Q: The target is an endonuclease from a Thermoproteota archaeon, and the binder is a 71-residue minibinder.
Target sequence: MEIKEKGKKYERELVELLKKYGWHSRRIPASLLDVIATKNDRIAVFEVKFTKEEKIKILKEQVANLYDWLSFFSYYPKKEAIIAVKFKRKGWKFINVKEIKDYSISCDMINTWIPWE
Starting binder sequence: GKAEEMREFIKLLERLAAEGKLSRAAKEMMELLKEDEGATDEYHENDPDGQMMFALMKPFKAYVEEKILNQ
Nobody has measured binding here: the structures and the effects of the edits alike are computed by a structure prediction model. Step 1 makes one edit to the starting binder, R24E, on helix 2. What does it do?

A: It is predicted to weaken binding greatly, so the starting binder stays the reference. There, binder R24 hydrogen-bonds to target S31 and lies against target L32. With E24 the model no longer settles on a trustworthy placement, so no new contacts can be read. A likely reason is that a shorter side chain of opposite charge cannot replace what the long, positive arginine does at this spot.

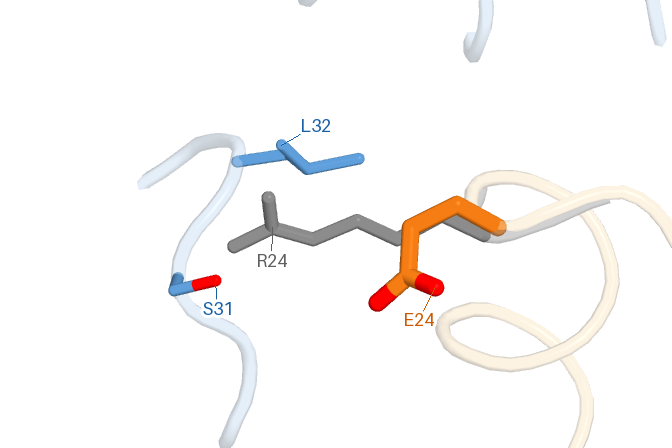
R24E laid onto the earlier design's pose, with the old side chain in gray, the new one in orange and target residues S31 and L32 in blue. Throughout, dashed lines are the polar contacts of just the one model drawn; the text follows the consensus of the predictions, so the two can differ.

Q: Step 2 pairs two edits, M29F on helix 2 and P59S on helix 4. How does the pair compare with the reference?

A: Predicted binding is improved, and both edits carry forward. Binder M29 touches target W69, F72 and F73; F29 keeps W69 and F73 but gives up F72. Binder P59 rests only on target F73. S59 keeps that contact, adds Y75, and its side chain hydrogen-bonds to the backbone of target S74 and Y75. Serine's hydroxyl can form such bonds and proline's side chain cannot, which may well be part of the gain. Still, the edits came together, so neither can claim the credit.

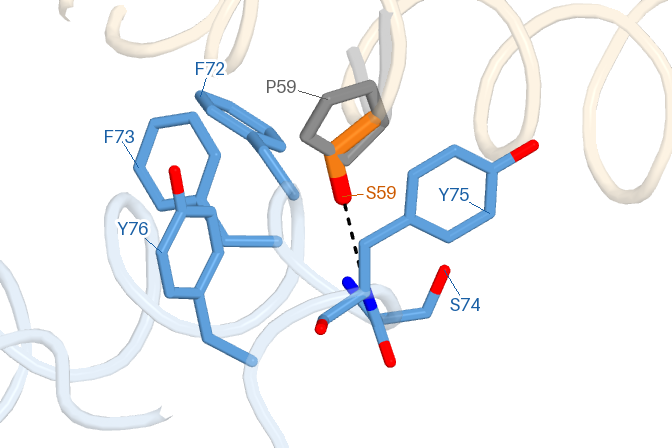
P59S, with target residues F72, F73, S74, Y75 and Y76.

Q: The reference now carries F29 and S59. Step 3 adds L56Y and A62L, both on helix 4. What happens?

A: The double variant is inferior by the score, and neither edit is kept. In the reference, binder L56 sits among target I36, F73 and Y76; Y56 keeps the first two, loses Y76 and reaches T38. Binder A62 touches target Y75, and L62 adds S74. So the edited positions lose little contact themselves. The change shows up on helix 2, where binder R24 drops its hydrogen bond to target S31 and E28 drops one to that residue's backbone. Perhaps the added bulk disturbs the fit of the whole binder, but the two edits cannot be separated.

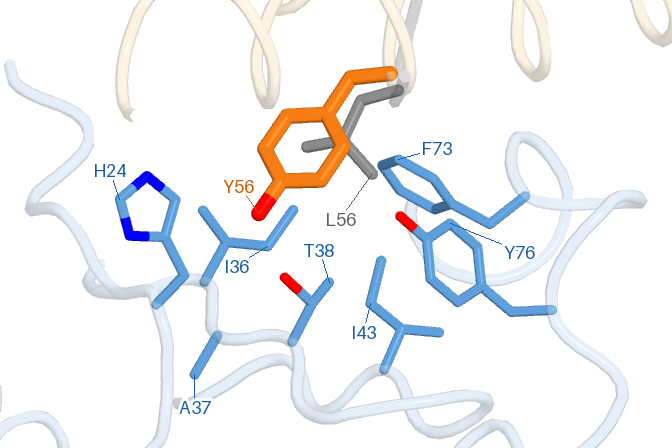
L56Y, with target residues H24, I36, A37, T38, I43, F73 and Y76.

Q: Step 4 tries S23G, in the loop before helix 2, with K58E on helix 4. Does the reference change?

A: No: predicted binding is essentially unchanged, and the reference stands. Binder S23 only grazes target F72, and G23 has no lasting contact with the target. Binder K58 skims target Y75, and E58 does much the same. Reversing a charge is a drastic edit on paper, but it probably matters little where the side chain hardly meets the target.

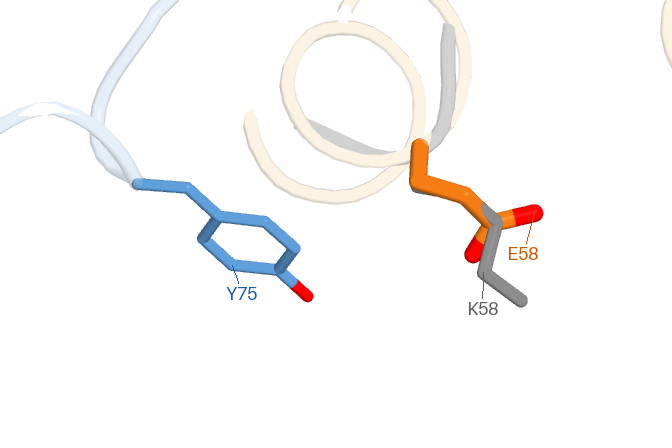
K58E, with target residue Y75.

Q: Step 5 combines A26T on helix 2 with S59V on helix 4. What is the prediction?

A: Predicted binding is much weaker, and both edits are dropped. Binder A26 is a small residue resting against target F72, while S59 contacts F73 and Y75 and bonds to the backbone of S74 and Y75. The model finds no reliable placement for the variant, so its contacts say nothing. Valine has no hydroxyl with which to keep the serine's hydrogen bonds, which may contribute, but this pair alone cannot show whether T26 or V59 does the harm.

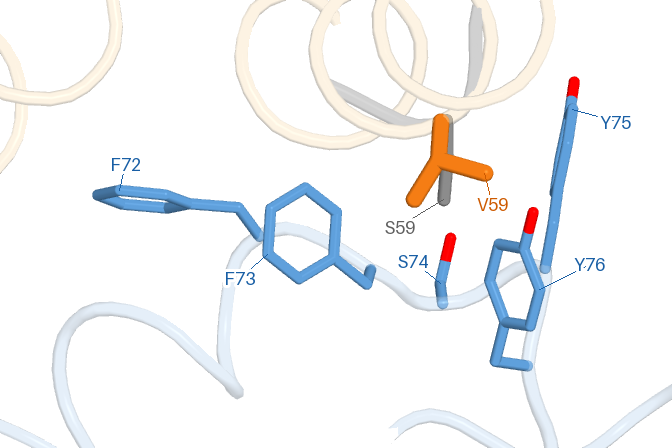
S59V laid onto the earlier design's pose, with target residues F72, F73, S74, Y75 and Y76.

Q: Step 6 changes position 59 by itself, with S59I. Does a larger greasy side chain suit it?

A: Not according to the model: S59I is predicted to diminish binding greatly, and S59 stays. I59 still lies on target F73 and gains Y76, but it loses Y75 and both hydrogen bonds to the backbone of S74 and Y75. Nearby, binder A62 also loses target Y75, L56 loses Y76 and M52 loses T38. A new salt bridge between binder E35 and target R26 does not make up for this. Because the edit stands alone, the drop belongs to it, and the likeliest reason is the loss of a polar group that was bonding to the target's backbone.

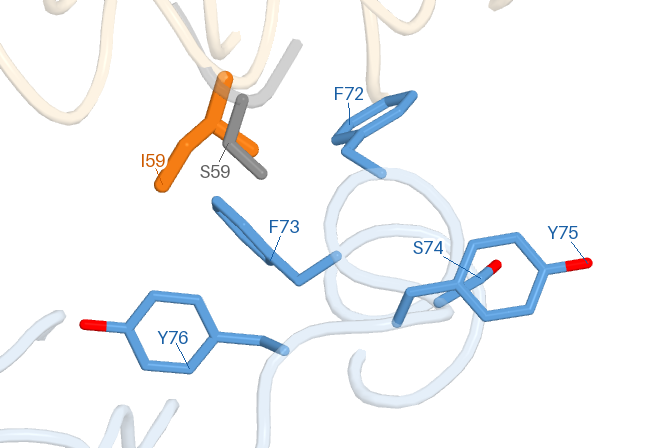
S59I, with target residues F72, F73, S74, Y75 and Y76.

Q: Step 7 makes two edits on helix 4, M52R and F60W. What comes of them?

A: Predicted binding is far weaker, and the reference is kept. Binder M52 nestles against target H24, S25, R26 and T38, and F60 against target F72. Neither new side chain is placed with any confidence. One plausible problem is that R52 would bring a positive charge close to target R26, which is also positive. The tryptophan could be at fault too, since the edits were not tried apart.

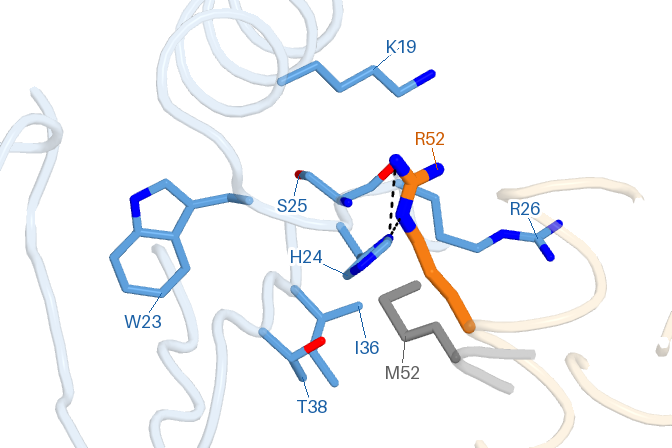
M52R, with target residues K19, W23, H24, S25, R26, I36 and T38.

Q: Step 8 takes on two leucines at once, L32A on helix 2 and L56R on helix 4. How does that turn out?

A: It is predicted to weaken binding severely, so both leucines remain. Binder L32 rests on target I28 and P29, and L56 on target I36, F73 and Y76. The model cannot place the variant dependably. Alanine offers much less greasy surface than leucine, and arginine puts a charge among largely hydrophobic neighbors; either could plausibly hurt, and the pair does not say which matters more.

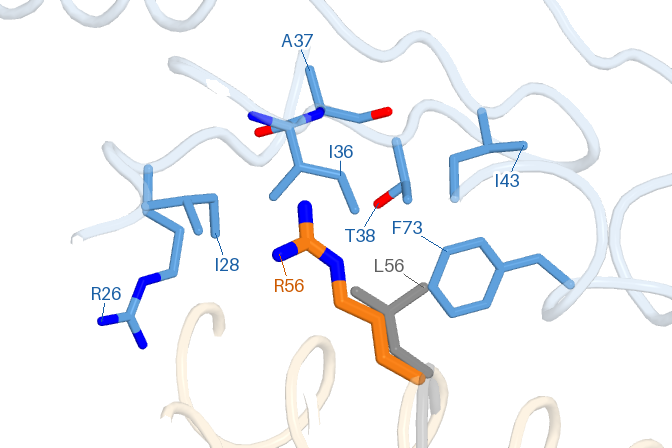
L56R laid onto the earlier design's pose, with target residues R26, I28, I36, A37, T38, I43 and F73.

Q: Step 9 is a single edit at the end of helix 2, D36Y. Binder D36 forms a salt bridge with target R26. What does tyrosine do there?

A: It is superior by the score, and Y36 joins the reference. The salt bridge from position 36 disappears, but Y36 hydrogen-bonds to the same target arginine, and the neighboring binder residue E35 now forms a salt bridge with it. Binder L32 also gains target R26 and W69 while losing I28, and M53 lets go of R26. A fair inference is that R26 keeps an acidic partner in E35 while tyrosine adds a polar contact of its own.

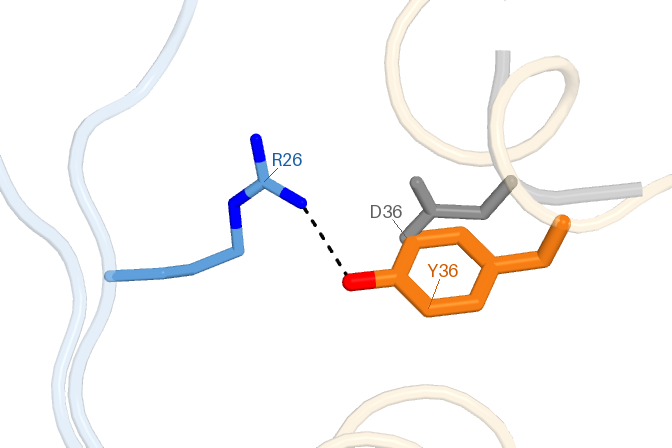
D36Y, with target residue R26.

Q: With F29, Y36 and S59 in the reference, step 10 trims one side chain, L56V. Is so small an edit tolerated?

A: The model says no: predicted binding is greatly reduced, and L56 stays. The leucine reaches target I36, F73 and Y76, whereas V56 touches only Y76. Binder M52 picks up target I36 and A37, yet on helix 2 E28 loses its contacts with target L32 and W69 and its bond to the backbone of L32. Valine is just as greasy but shorter, so lost reach is the probable reason. This edit was made alone, so the effect is its own.

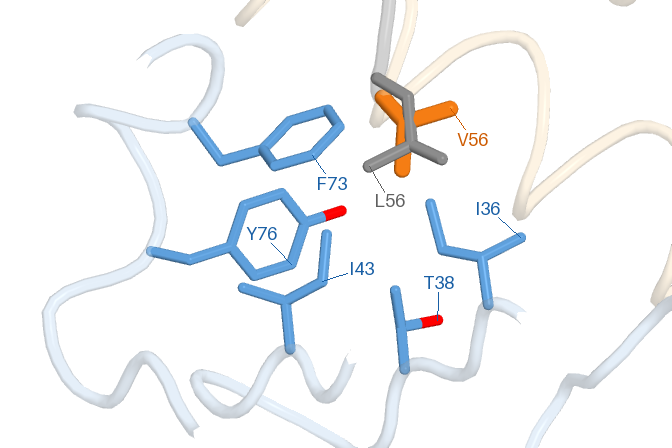
L56V, with target residues I36, T38, I43, F73 and Y76.

Q: Step 11 pairs F29W on helix 2 with M52T on helix 4. Where does that lead?

A: To much weaker predicted binding, and neither edit is adopted. W29 holds target W69 and F73 as F29 did, and adds F72. At position 52 the contacts shrink: M52 meets target H24, S25, R26 and T38, but T52 meets only H24. Binder P48 loses H24 as well. The smaller threonine probably leaves part of this surface uncovered, though an effect of the tryptophan cannot be ruled out.

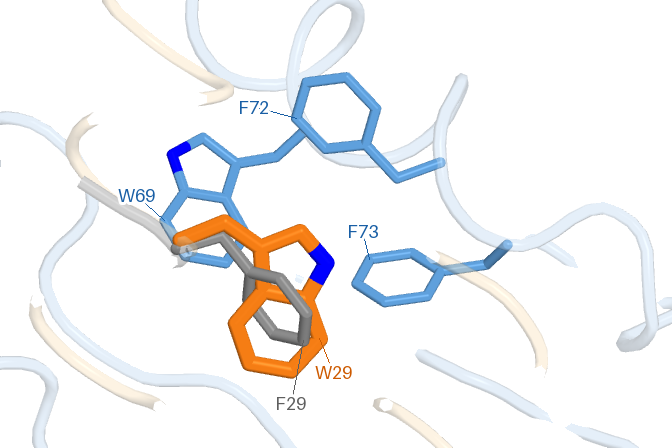
F29W, with target residues W69, F72 and F73.

Q: Step 12 brings together Q51E and F60W, both on helix 4. What does the model make of them?

A: The variant is far inferior by the score, and the reference holds. Position 51 has no steady contact with the target before or after, and W60 still lies against target F72 as F60 did. The losses are on helix 2: binder E28 leaves target L32, L32 leaves W69, and E35 gives up its salt bridge with R26. The direct contacts of the edited residues therefore do not explain so large a drop, and the pair leaves open which edit is responsible.

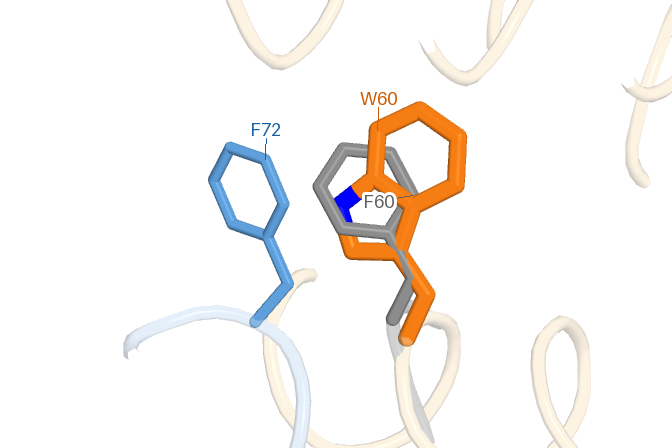
F60W, with target residue F72.

Q: Step 13 keeps F60W but joins it to L56E. Does this partner change the picture?

A: It is again predicted to weaken binding greatly, and both edits are dropped. Binder L56 has target I36, F73 and Y76 around it, and F60 has F72. No dependable placement comes out for the variant. A negative charge is a poor match for a mostly hydrophobic pocket, which may be one reason, but the tryptophan was present too.

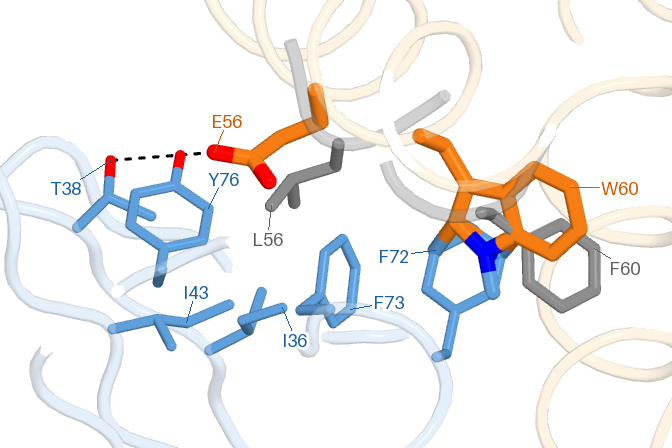
L56E and F60W, with target residues I36, T38, I43, F72, F73 and Y76.

Q: Step 14 tests L56N together with S59M. How does the reference compare?

A: The reference remains well ahead, as predicted binding falls sharply with this pair. N56 would replace a greasy side chain with a polar one beside target I36, F73 and Y76. M59 would do the opposite where S59 bonds to the backbone of target S74 and Y75. Both swaps plausibly mismatch their surroundings, but the variant has no trustworthy placement and the two effects cannot be told apart.

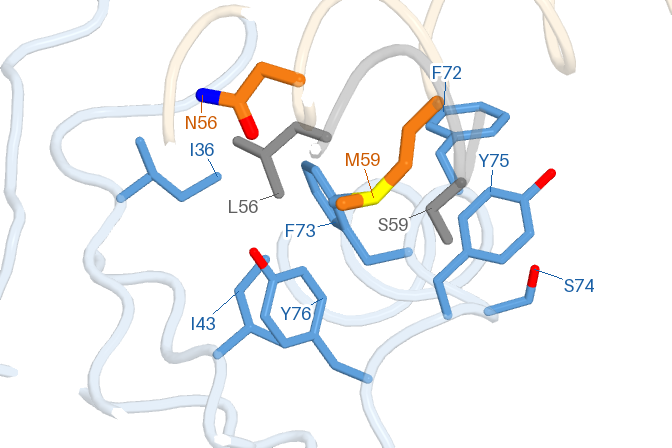
S59M and L56N, with target residues I36, I43, F72, F73, S74, Y75 and Y76.

Q: Step 15 edits two neighbors on helix 2, E28I and F29W. What follows?

A: Predicted binding is much reduced, and E28 and F29 stay. Binder E28 hydrogen-bonds to target S31 and to the backbone of S31 and L32, and it also touches A30, L32 and W69. I28 keeps only W69. W29 has the same partners as F29, W69 and F73. Farther along, the salt bridge between binder E35 and target R26 is lost. Isoleucine cannot form the glutamate's hydrogen bonds, which probably counts, though W29 may share the blame.

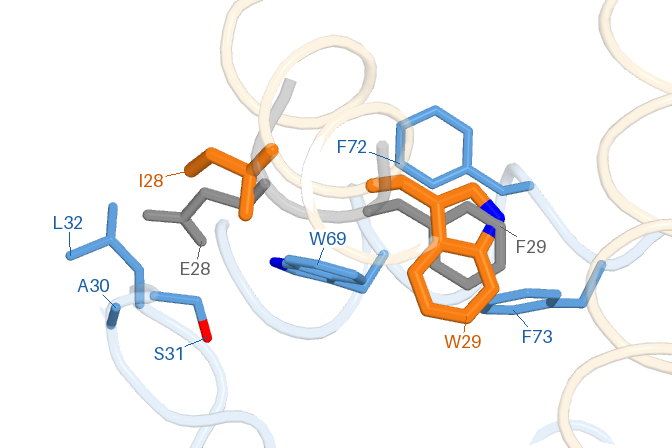
E28I and F29W, with target residues A30, S31, L32, W69, F72 and F73.

Q: Step 16 returns to the far end of helix 4 with K58R and A62I. Is there a gain?

A: No, predicted binding is weaker, and neither edit is kept. K58 merely brushes target Y75, and R58 has no steady contact. I62 still meets Y75, as A62 does. Elsewhere, binder Y36 loses its hydrogen bond to target R26, M52 loses T38 and E28 loses L32. The larger side chain at 62 may shift the fit slightly, but the contacts do not settle the cause.

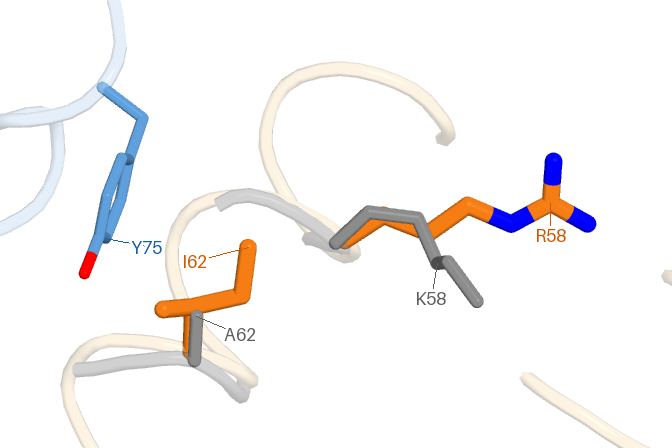
A62I and K58R, with target residue Y75.

Q: Step 17 pairs F29M, on helix 2, with M52W, on helix 4. What is the result?

A: The pair is predicted to strengthen binding, and both edits enter the reference. M29 regains target F72 while keeping W69 and F73. W52 holds H24, S25, R26 and T38, adds I36 and A37, and hydrogen-bonds to T38. Binder P48 loses H24, a small cost beside these gains. A broad aromatic side chain that can also hydrogen-bond seems to suit this surface, but the share due to M29 is unknown.

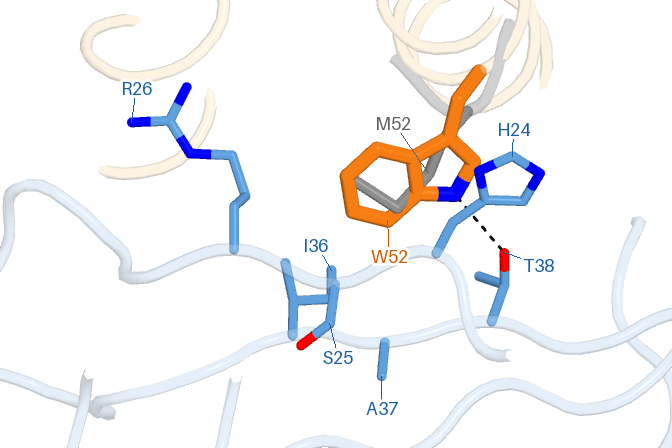
M52W, with target residues H24, S25, R26, I36, A37 and T38.

Q: Which design stands at the end, and how does it differ from the start?

A: The reference after step 17 is the best of all by prediction, and its predicted binding is far stronger than the starting binder's. It differs at three positions, D36Y, M52W and P59S; position 29 went to phenylalanine and came back to methionine.
Final binder sequence: GKAEEMREFIKLLERLAAEGKLSRAAKEMMELLKEYEGATDEYHENDPDGQWMFALMKSFKAYVEEKILNQ

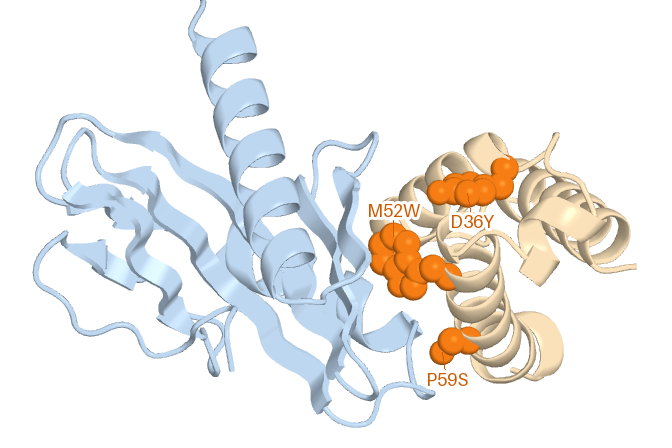
The whole final complex, with the target in pale blue, the binder in pale orange and the side chains that differ from the start as orange spheres.

Q: What, then, does this target want from a binder?

A: The predictions favor two helices with distinct jobs. On helix 2, keep R24 and E28 for the target's 30–32 loop: R24E alone is costly, and E28I is costly in a pair. Keep L32 greasy, and A26 small beside target F72, though both were tested only in pairs. Position 29 accepts methionine or phenylalanine in improved designs, while tryptophan appears only in much weaker pairs. Near target R26, E35 offers an acid and Y36 a hydrogen bond, and D36Y helps by itself.

On helix 4, position 52 favors a large side chain that covers the strands, with tryptophan the best seen, though it arrived with F29M. Position 56 wants leucine: shortening it to valine is harmful alone, and polar, charged or bulkier aromatic replacements all came in weaker pairs. Position 59 wants a small hydrogen-bonding residue such as serine to meet the backbone of target S74 and Y75; isoleucine fails alone, and valine and methionine fail in pairs. Leave F60 against target F72, since every pair containing F60W drops sharply, and keep A62 small, with the same caution about pairs. Position 58 seems to matter little, so effort is better spent elsewhere.